# Side-chain preferences of a minibinder against a DUF4435 protein

A proline, set between a histidine and an aspartate in a surface loop, was the most distinctive residue of the site studied on a DUF4435 domain-containing protein from Bacteroidota. The binder was a three-helix protein of 65 residues.

Target sequence: MQILPECYGDTALIEMLEYKNPYHLYSISRVLTTLSDKRRKSQTLIGIIDNDKRKPEIYNEYIKEFETENMIRKKHPDRNHYLFILNPALEKFLFGAAEQADVDPAKYGFNNIEHLKKTCKNKNVQKNQNFKQFVNAIKQKKKSSCVKTLKNWLNELLGDDY

Starting binder: NSQEYRQLIRWLPVQRRKIRRHGFTDLAPQAAEIQRLLDSGNLEEARRRFLRLAREIWARRRAQQ

Predicted complex (target, then binder):
């Protein structure tokens, strides 16, 4: 248990990027509660959350390390814990990644961000063929700096032992 | 800006305590420089140096395990 996505869509994305065993926690509150556990202070933990929702007080302990157009990385200064914050949310991150990869979301039924958001909130998103084809198209183009940054940050923090 | 300042003011004393407790005296000048940057309002550089210092302290403590 090292990658802690907040929602179904982030979990499915992480799985499609071939990172093993993301532990879906279903809310920002549960992500940050898990990151508050003193028994896990030294364990490498990476929470993945949206930026457009209310955050519990412990969030204010995290200090910004890096910021890109679509994602912010924060570090807890007293724990080996990180937050990847999708700015403003997963759906905008994915539309940005698609633009960078010259992938048309409408080809996969995502005519706007709200269509993608509805799909990403579905518990069965990892089985949705349109979503899978959309993310796979972005992944195969290898031109998305958003996806490249996400993978680089994950590989850096999880190291060779992942 | 003022949120970032409050974060750094909150956490820098914690790092300085760890430096003293664990005998990492060679890191004390770095902590002092961060304080000077905060006092002068150079928050961006203070933040970057703070994160480097915190990471180094963490790495040394982990190596003790």
């Amino acid at each position: 248990m090292q990658i802690l996505p907040e929602c179904y869509g982030d979990t499915a994305l992480i799985e499609m990027l071939e990172y093993k065993n993301p532990y879906h926690l279903y809310s920002i509150s549960r992500v940050l509660t898990t990151l508050s556990d003193k028994r896990r202070k030294s364990q490498t933990l990476i929470g993945i959350i949206d930026n457009d929702k209310r955050k519990p007080e412990i969030y204010n302990e995290y200090i910004k390390e890096f910021e890109t157009e679509n994602m912010i990385r924060k570090k807890h200064p007293d724990r080996n814990h990180y937050l990847f914050i999708l700015n403003p949310a997963l759906e905008k991150f994915l539309f940005g990644a698609a633009e960078q990869a010259d992938v048309d979301p409408a080809k996969y039924g995502f005519n706007n961000i709200e269509h993608l958001k509805k799909t990403c909130k579905n518990k069965n998103v990892q089985k949705n063929q349109n979503f899978k084809q959309f993310v796979n198209a972005i992944k195969q183009k290898k031109k998305s700096s958003c996806v490249k940054t996400l993978k680089n940050w994950l590989n850096e923090l999880l190291g060779d032992d992942y | 800006n003022s949120q970032e300042y409050r974060q750094l003011i909150r956490w820098l004393p914690v790092q300085r305590r760890k430096i003293r407790r664990h005998g990492f005296t060679d890191l004390a000048p770095q902590a002092a420089e961060i304080q000077r940057l905060l006092d002068s309002g150079n928050l961006e550089e203070a933040r970057r140096r703070f994160l480097r210092l915190a990471r180094e302290i963490w790495a040394r403590r982990r190596a003790q395990q």

All structures were predicted, and every effect on binding was judged from a model's assessment of the interface, not measured.

The proline, target P77, lay against binder W11 on helix 1 and F50 on helix 3. On a nearby strand, target I63 met binder Q7, R47, F50 and L51. Binder R10, K18 and R55 formed salt bridges with target E61, D78 and E65, respectively. At each step, a script made substitutions in the template, meaning the best binder so far, and they were carried forward only if the variant ranked higher.

## The residues around the proline loop

Step 1, W to R at position 11 with L to M at position 51, ranked far lower than the starting template. Binder W11 had rested against target E61, H76, P77 and D78 and hydrogen-bonded to the E61 backbone, while L51 had covered target I63 and E65. The variant could not be placed reliably. Arginine probably replaced the broad indole ring poorly, although the two substitutions were not separated.

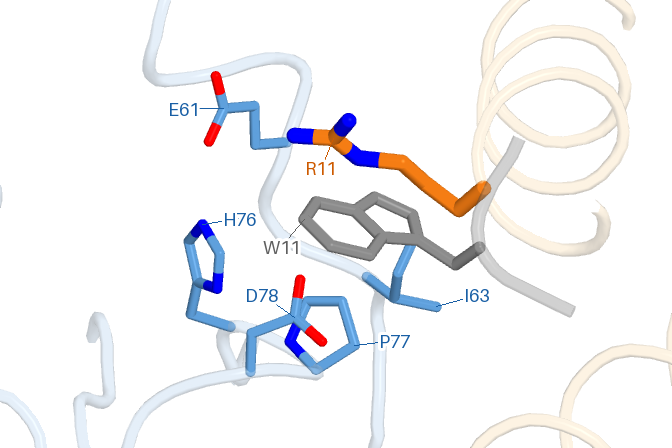
W to R at position 11, with the old side chain gray, the new one orange, and target E61, I63, H76, P77 and D78 blue. Each close-up shows one of several predicted models, with close polar atoms joined by dashes; the discussion ignores those that don't recur across predictions.

Step 2 combined V to H at position 14, Q to V at position 15, K to N at position 18 and W to S at position 58, and ranked about level with the template. Position 15 lost its hydrogen bond to the target P77 backbone, and position 18 traded its salt bridge with target D78 for a hydrogen bond. Serine gave up tryptophan's contact with target S42 but kept N80 and bonded to K75. Position 14 made no lasting contact in either form. Gains and losses may have cancelled.

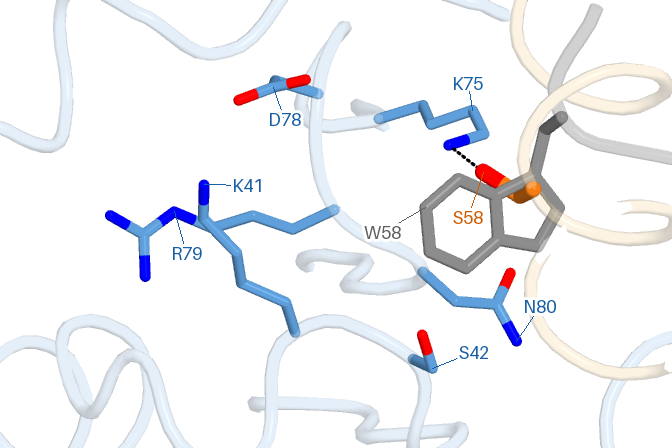
W to S at position 58, beside target S42, K75 and N80.

A much weaker binder was expected from step 3, W to F at position 11 with L to N at position 51. No dependable arrangement of the complex emerged. Phenylalanine is smaller than tryptophan and lacks its hydrogen-bond donor, while asparagine would bring a polar amide to target I63; either could have been responsible.

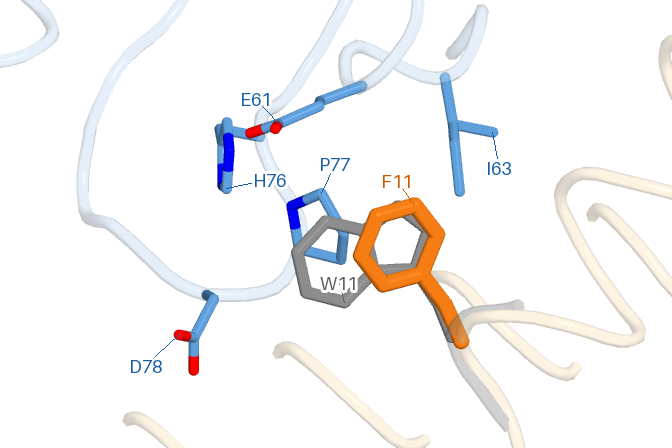
W to F at position 11, overlaid on the template's pose near target E61, H76 and P77.

In step 4, W to R at position 11, R to T at position 47, F to T at position 50 and L to V at position 51 together ranked far lower. The binder's placement was again uncertain. Three side chains that had met target I63 were shortened and both aromatic rings beside P77 removed, which probably left too little nonpolar surface.

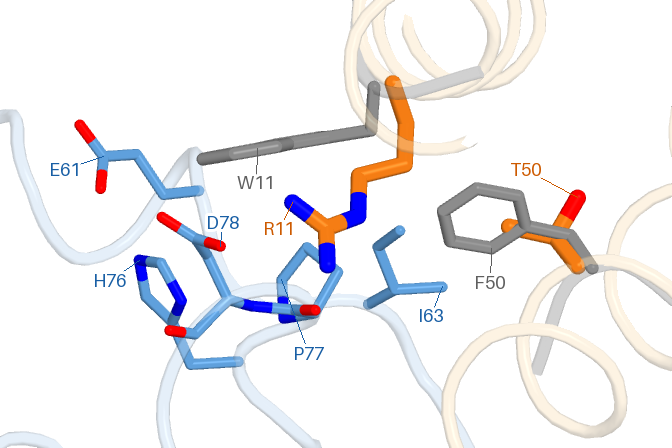
W to R at position 11 and F to T at position 50, overlaid on the template's pose near target I63 and P77.

## Helix 3 and the margins of the site

Step 5 introduced E to A at position 33, I to V at position 34, W to I at position 58 and R to A at position 62, and was expected to give a much stronger binder. Where tryptophan had met target S42 and N80, isoleucine lay along D78, R79 and N80. Binder A62 grazed target S42, and the two helix 2 positions made no sustained contact. The compact branched side chain plausibly fitted the loop better, but its contribution was not isolated. All four substitutions entered the template.

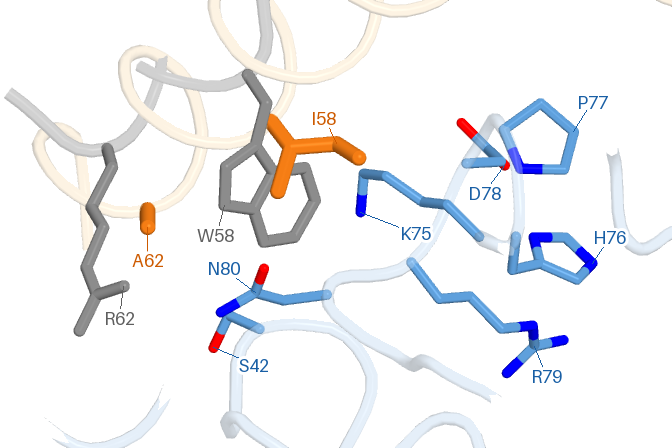
W to I at position 58 and R to A at position 62, with target S42, D78, R79 and N80.

Against this new template, step 6 (L to M at position 8, F to L at position 50, A to G at position 54 and I to V at position 58) ranked far lower. Binder L50 only brushed target I63 and P77, G54 scarcely reached the proline that alanine had pressed against, and V58 met target S42 and R79 but lost D78 and N80. Position 8 stayed marginal. Thinner packing around the loop was the likely cost.

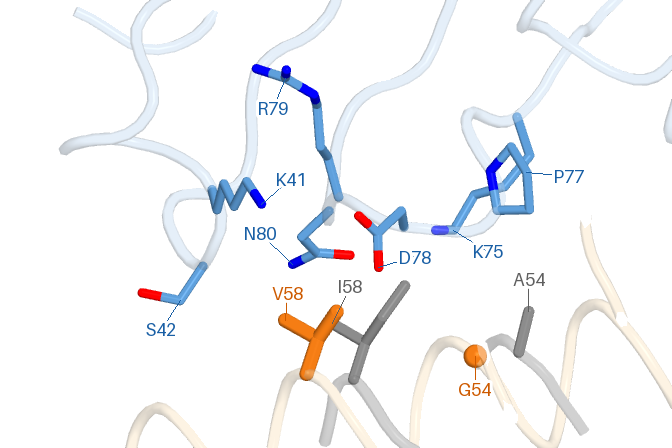
I to V at position 58 and A to G at position 54, with target S42, P77, D78, R79 and N80.

Step 7 paired Q to S at position 3 with A to V at position 54 and also ranked far lower. Position 3 lost a faint contact with target N60. Valine still met target P77, but binder I58 lost its contact with D78, suggesting that extra bulk at position 54 disturbed the fit of helix 3.

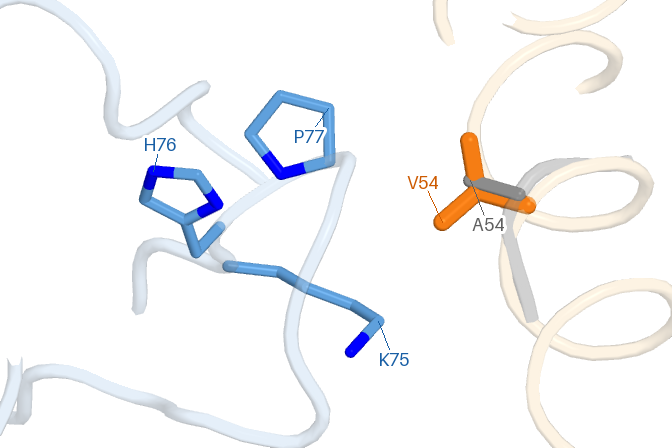
A to V at position 54, beside target K75, H76 and P77.

With R to W at position 10, F to M at position 50, I to F at position 58 and Q to L at position 65, step 8 was expected to yield a weaker binder. Binder F58 added contacts with target K41 and S42. However, position 10 lost its salt bridge to target E61, M50 only skimmed I63 and P77, and position 65 lost a slight contact with S42. The losses apparently outweighed the gains.

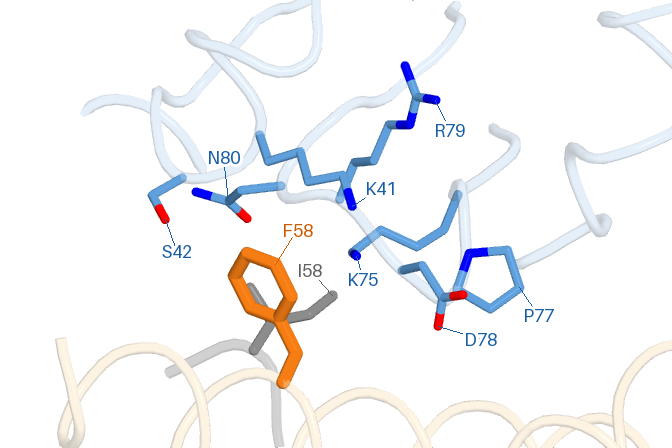
I to F at position 58, among target K41, S42, D78, R79 and N80.

Step 9, E to T at position 4 with A to E at position 62, ranked lower. Threonine removed a salt bridge to target K64, and the new glutamate made only glancing contact with target S42 and N80, probably too little to compensate.

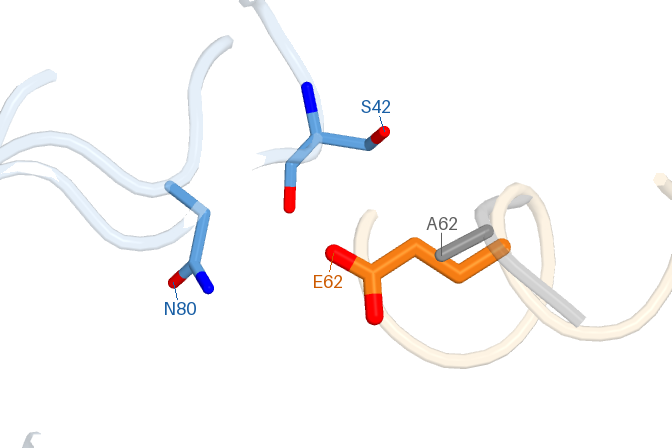
A to E at position 62, near target S42 and N80.

In step 10, Q to N at position 3 and I to V at position 58 ranked far lower. Valine kept target D78 and R79 but lost N80, position 3 no longer grazed target N60, and binder R47 stopped resting on target I63. Isoleucine's extra carbon may have mattered, although these modest changes did not fully explain so large a fall.

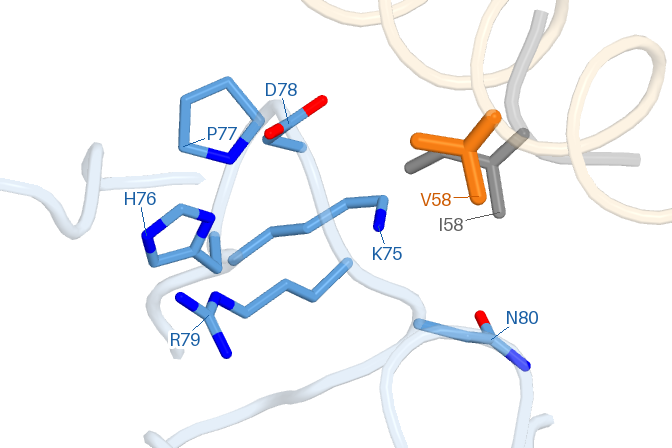
I to V at position 58, beside target D78, R79 and N80.

## The charged rim and the strand

Step 11 made R to K at position 10 and I to V at position 57, and the result was expected to be a stronger binder. Lysine only lightly met target E61, where arginine had formed a salt bridge, and position 57 had no persistent contact before or after. Binder Q15 gained hydrogen bonds to target D78 and the P77 backbone, but each had also appeared in lower-ranked variants, so the cause remained unclear. Both substitutions joined the template.

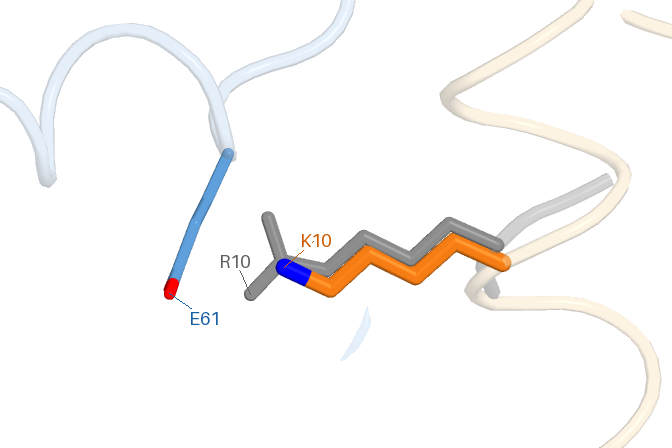
R to K at position 10, opposite target E61.

Step 12, L to A at position 51 with Q to A at position 65, ranked far below the updated template. The model found no reliable placement. Leucine had covered target I63 and E65, whereas the terminal glutamine had hardly reached S42, making loss of the leucine the likelier cause.

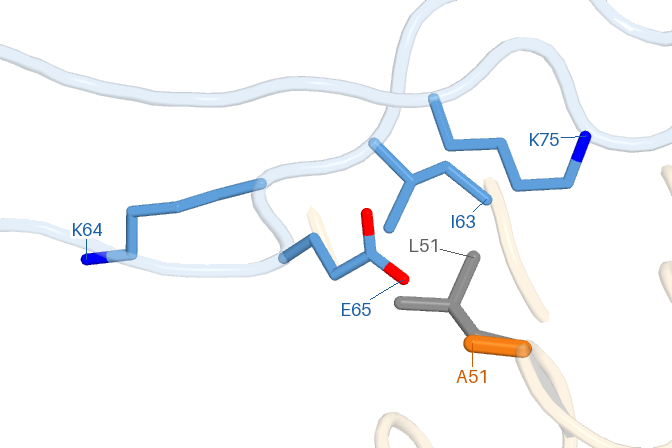
L to A at position 51, overlaid on the template's pose beside target I63, K64, E65 and K75.

Q to E at position 3 and R to K at position 55 left the ranking essentially unchanged in step 13. Like arginine, lysine paired with target E65 while lying near the similarly charged R73. Both it and binder L51 gained contact with target K75, and position 3 lost its light touch on N60. The template was retained.

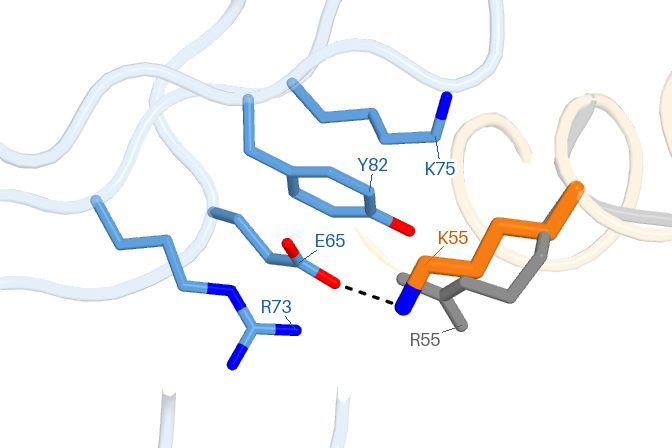
R to K at position 55, with target E65, R73, K75 and Y82.

Step 14 combined Q to M at position 7, W to R at position 11, R to W at position 55 and I to D at position 58, and a far weaker binder was expected. The complex could not be modelled with confidence. Methionine could not reproduce glutamine's hydrogen bonds to the target N60 and Y62 backbone, and the indole and the charged partner of target E65 were gone. Aspartate may also have been repelled by target D78.

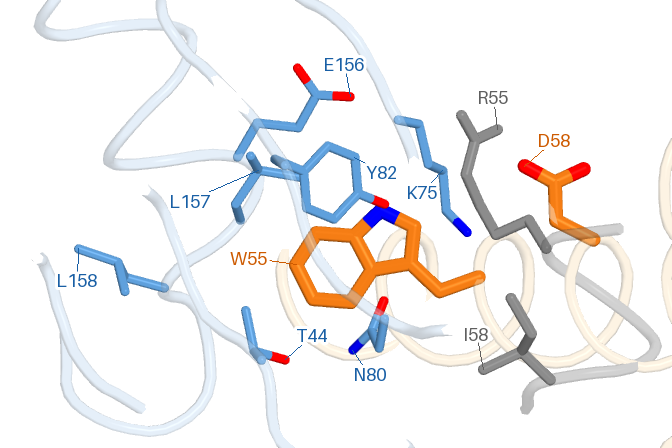
R to W at position 55 and I to D at position 58, with target T44, K75, N80 and Y82.

Step 15, L to A at position 51 with A to Q at position 62, ranked far lower. Placement was again unreliable. Binder A62 had only grazed target S42, and the parallel with step 12 strengthened the inference that alanine at position 51 was too short to cover target I63 and E65.

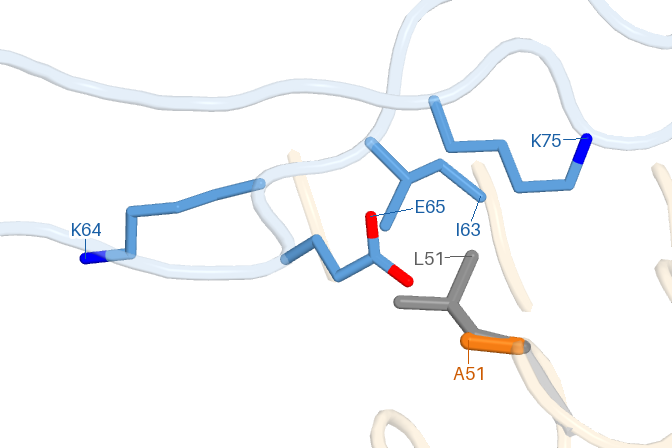
L to A at position 51, superimposed on the template's pose near target I63, E65 and K75.

L to W at position 8 and K to H at position 18, in step 16, were expected to make a much weaker binder. No trustworthy pose was obtained. Tryptophan may have crowded the space where leucine had just reached target I63, and the mostly neutral histidine would poorly replace lysine's salt bridge to target D78.

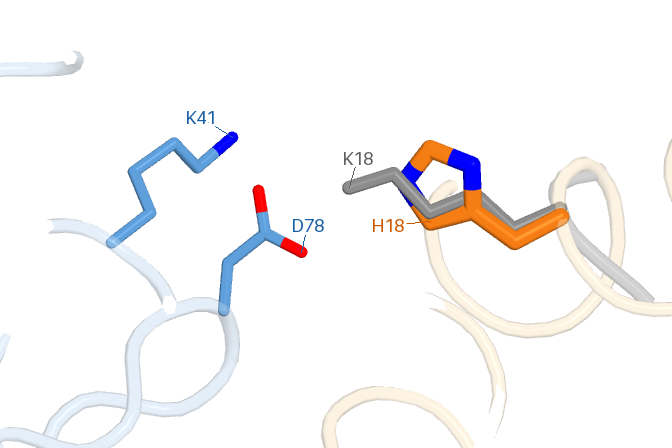
K to H at position 18, overlaid on the template's pose near target K41 and D78.

Step 17, R to I at position 48 with R to K at position 55, ranked higher and became the template. As in step 13, lysine kept the salt bridge to target E65, and both it and binder L51 met target K75. Since that earlier variant had only drawn level, the difference presumably lay in gaining I48 or keeping Q3. Position 48 made no stable target contact, leaving its role unexplained.

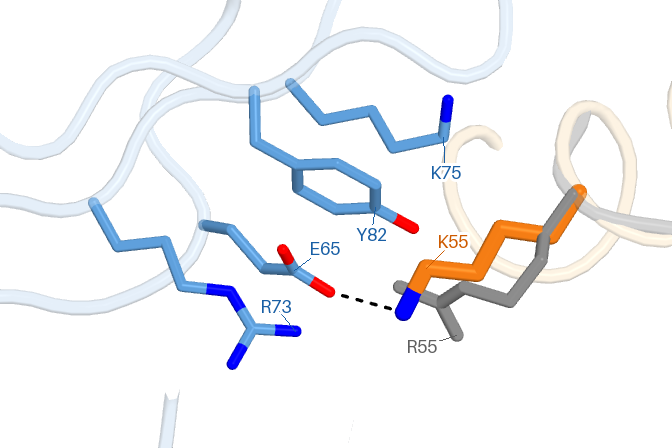
R to K at position 55, among target E65, R73, K75 and Y82.

## The interface as a whole

The best design carried the substitutions of steps 5, 11 and 17 and ranked far higher than the start. Its interface was predicted with confidence and included a salt bridge between binder K10 and target E61.

Final binder: NSQEYRQLIKWLPVQRRKIRRHGFTDLAPQAAAVQRLLDSGNLEEARIRFLRLAKEVIARRAAQQ

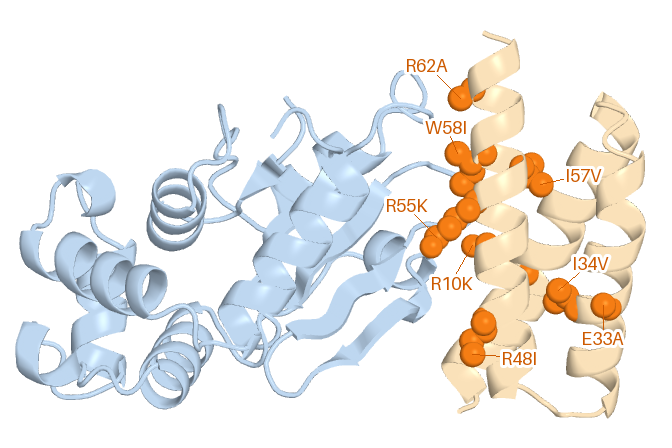
The final complex, with the target pale blue, the binder pale orange and the side chains that differ from the start as orange spheres.

The predictions favored a nonpolar center over target I63 and P77, built from binder tryptophan at position 11, phenylalanine at 50, leucine at 51 and a small alanine at 54, with isoleucine at 58 following the target loop. Around it, they favored designs with hydrogen-bonding glutamines at 7 and 15, arginine at 47 against the strand, and positive side chains at 10, 18 and 55 facing target E61, D78 and E65. They disfavored variants that replaced W11 or L51, reduced packing at 50, placed glycine or valine at 54, shortened I58, enlarged L8 or removed the acid at 4. Because substitutions always came in groups, each positional preference remained an inference.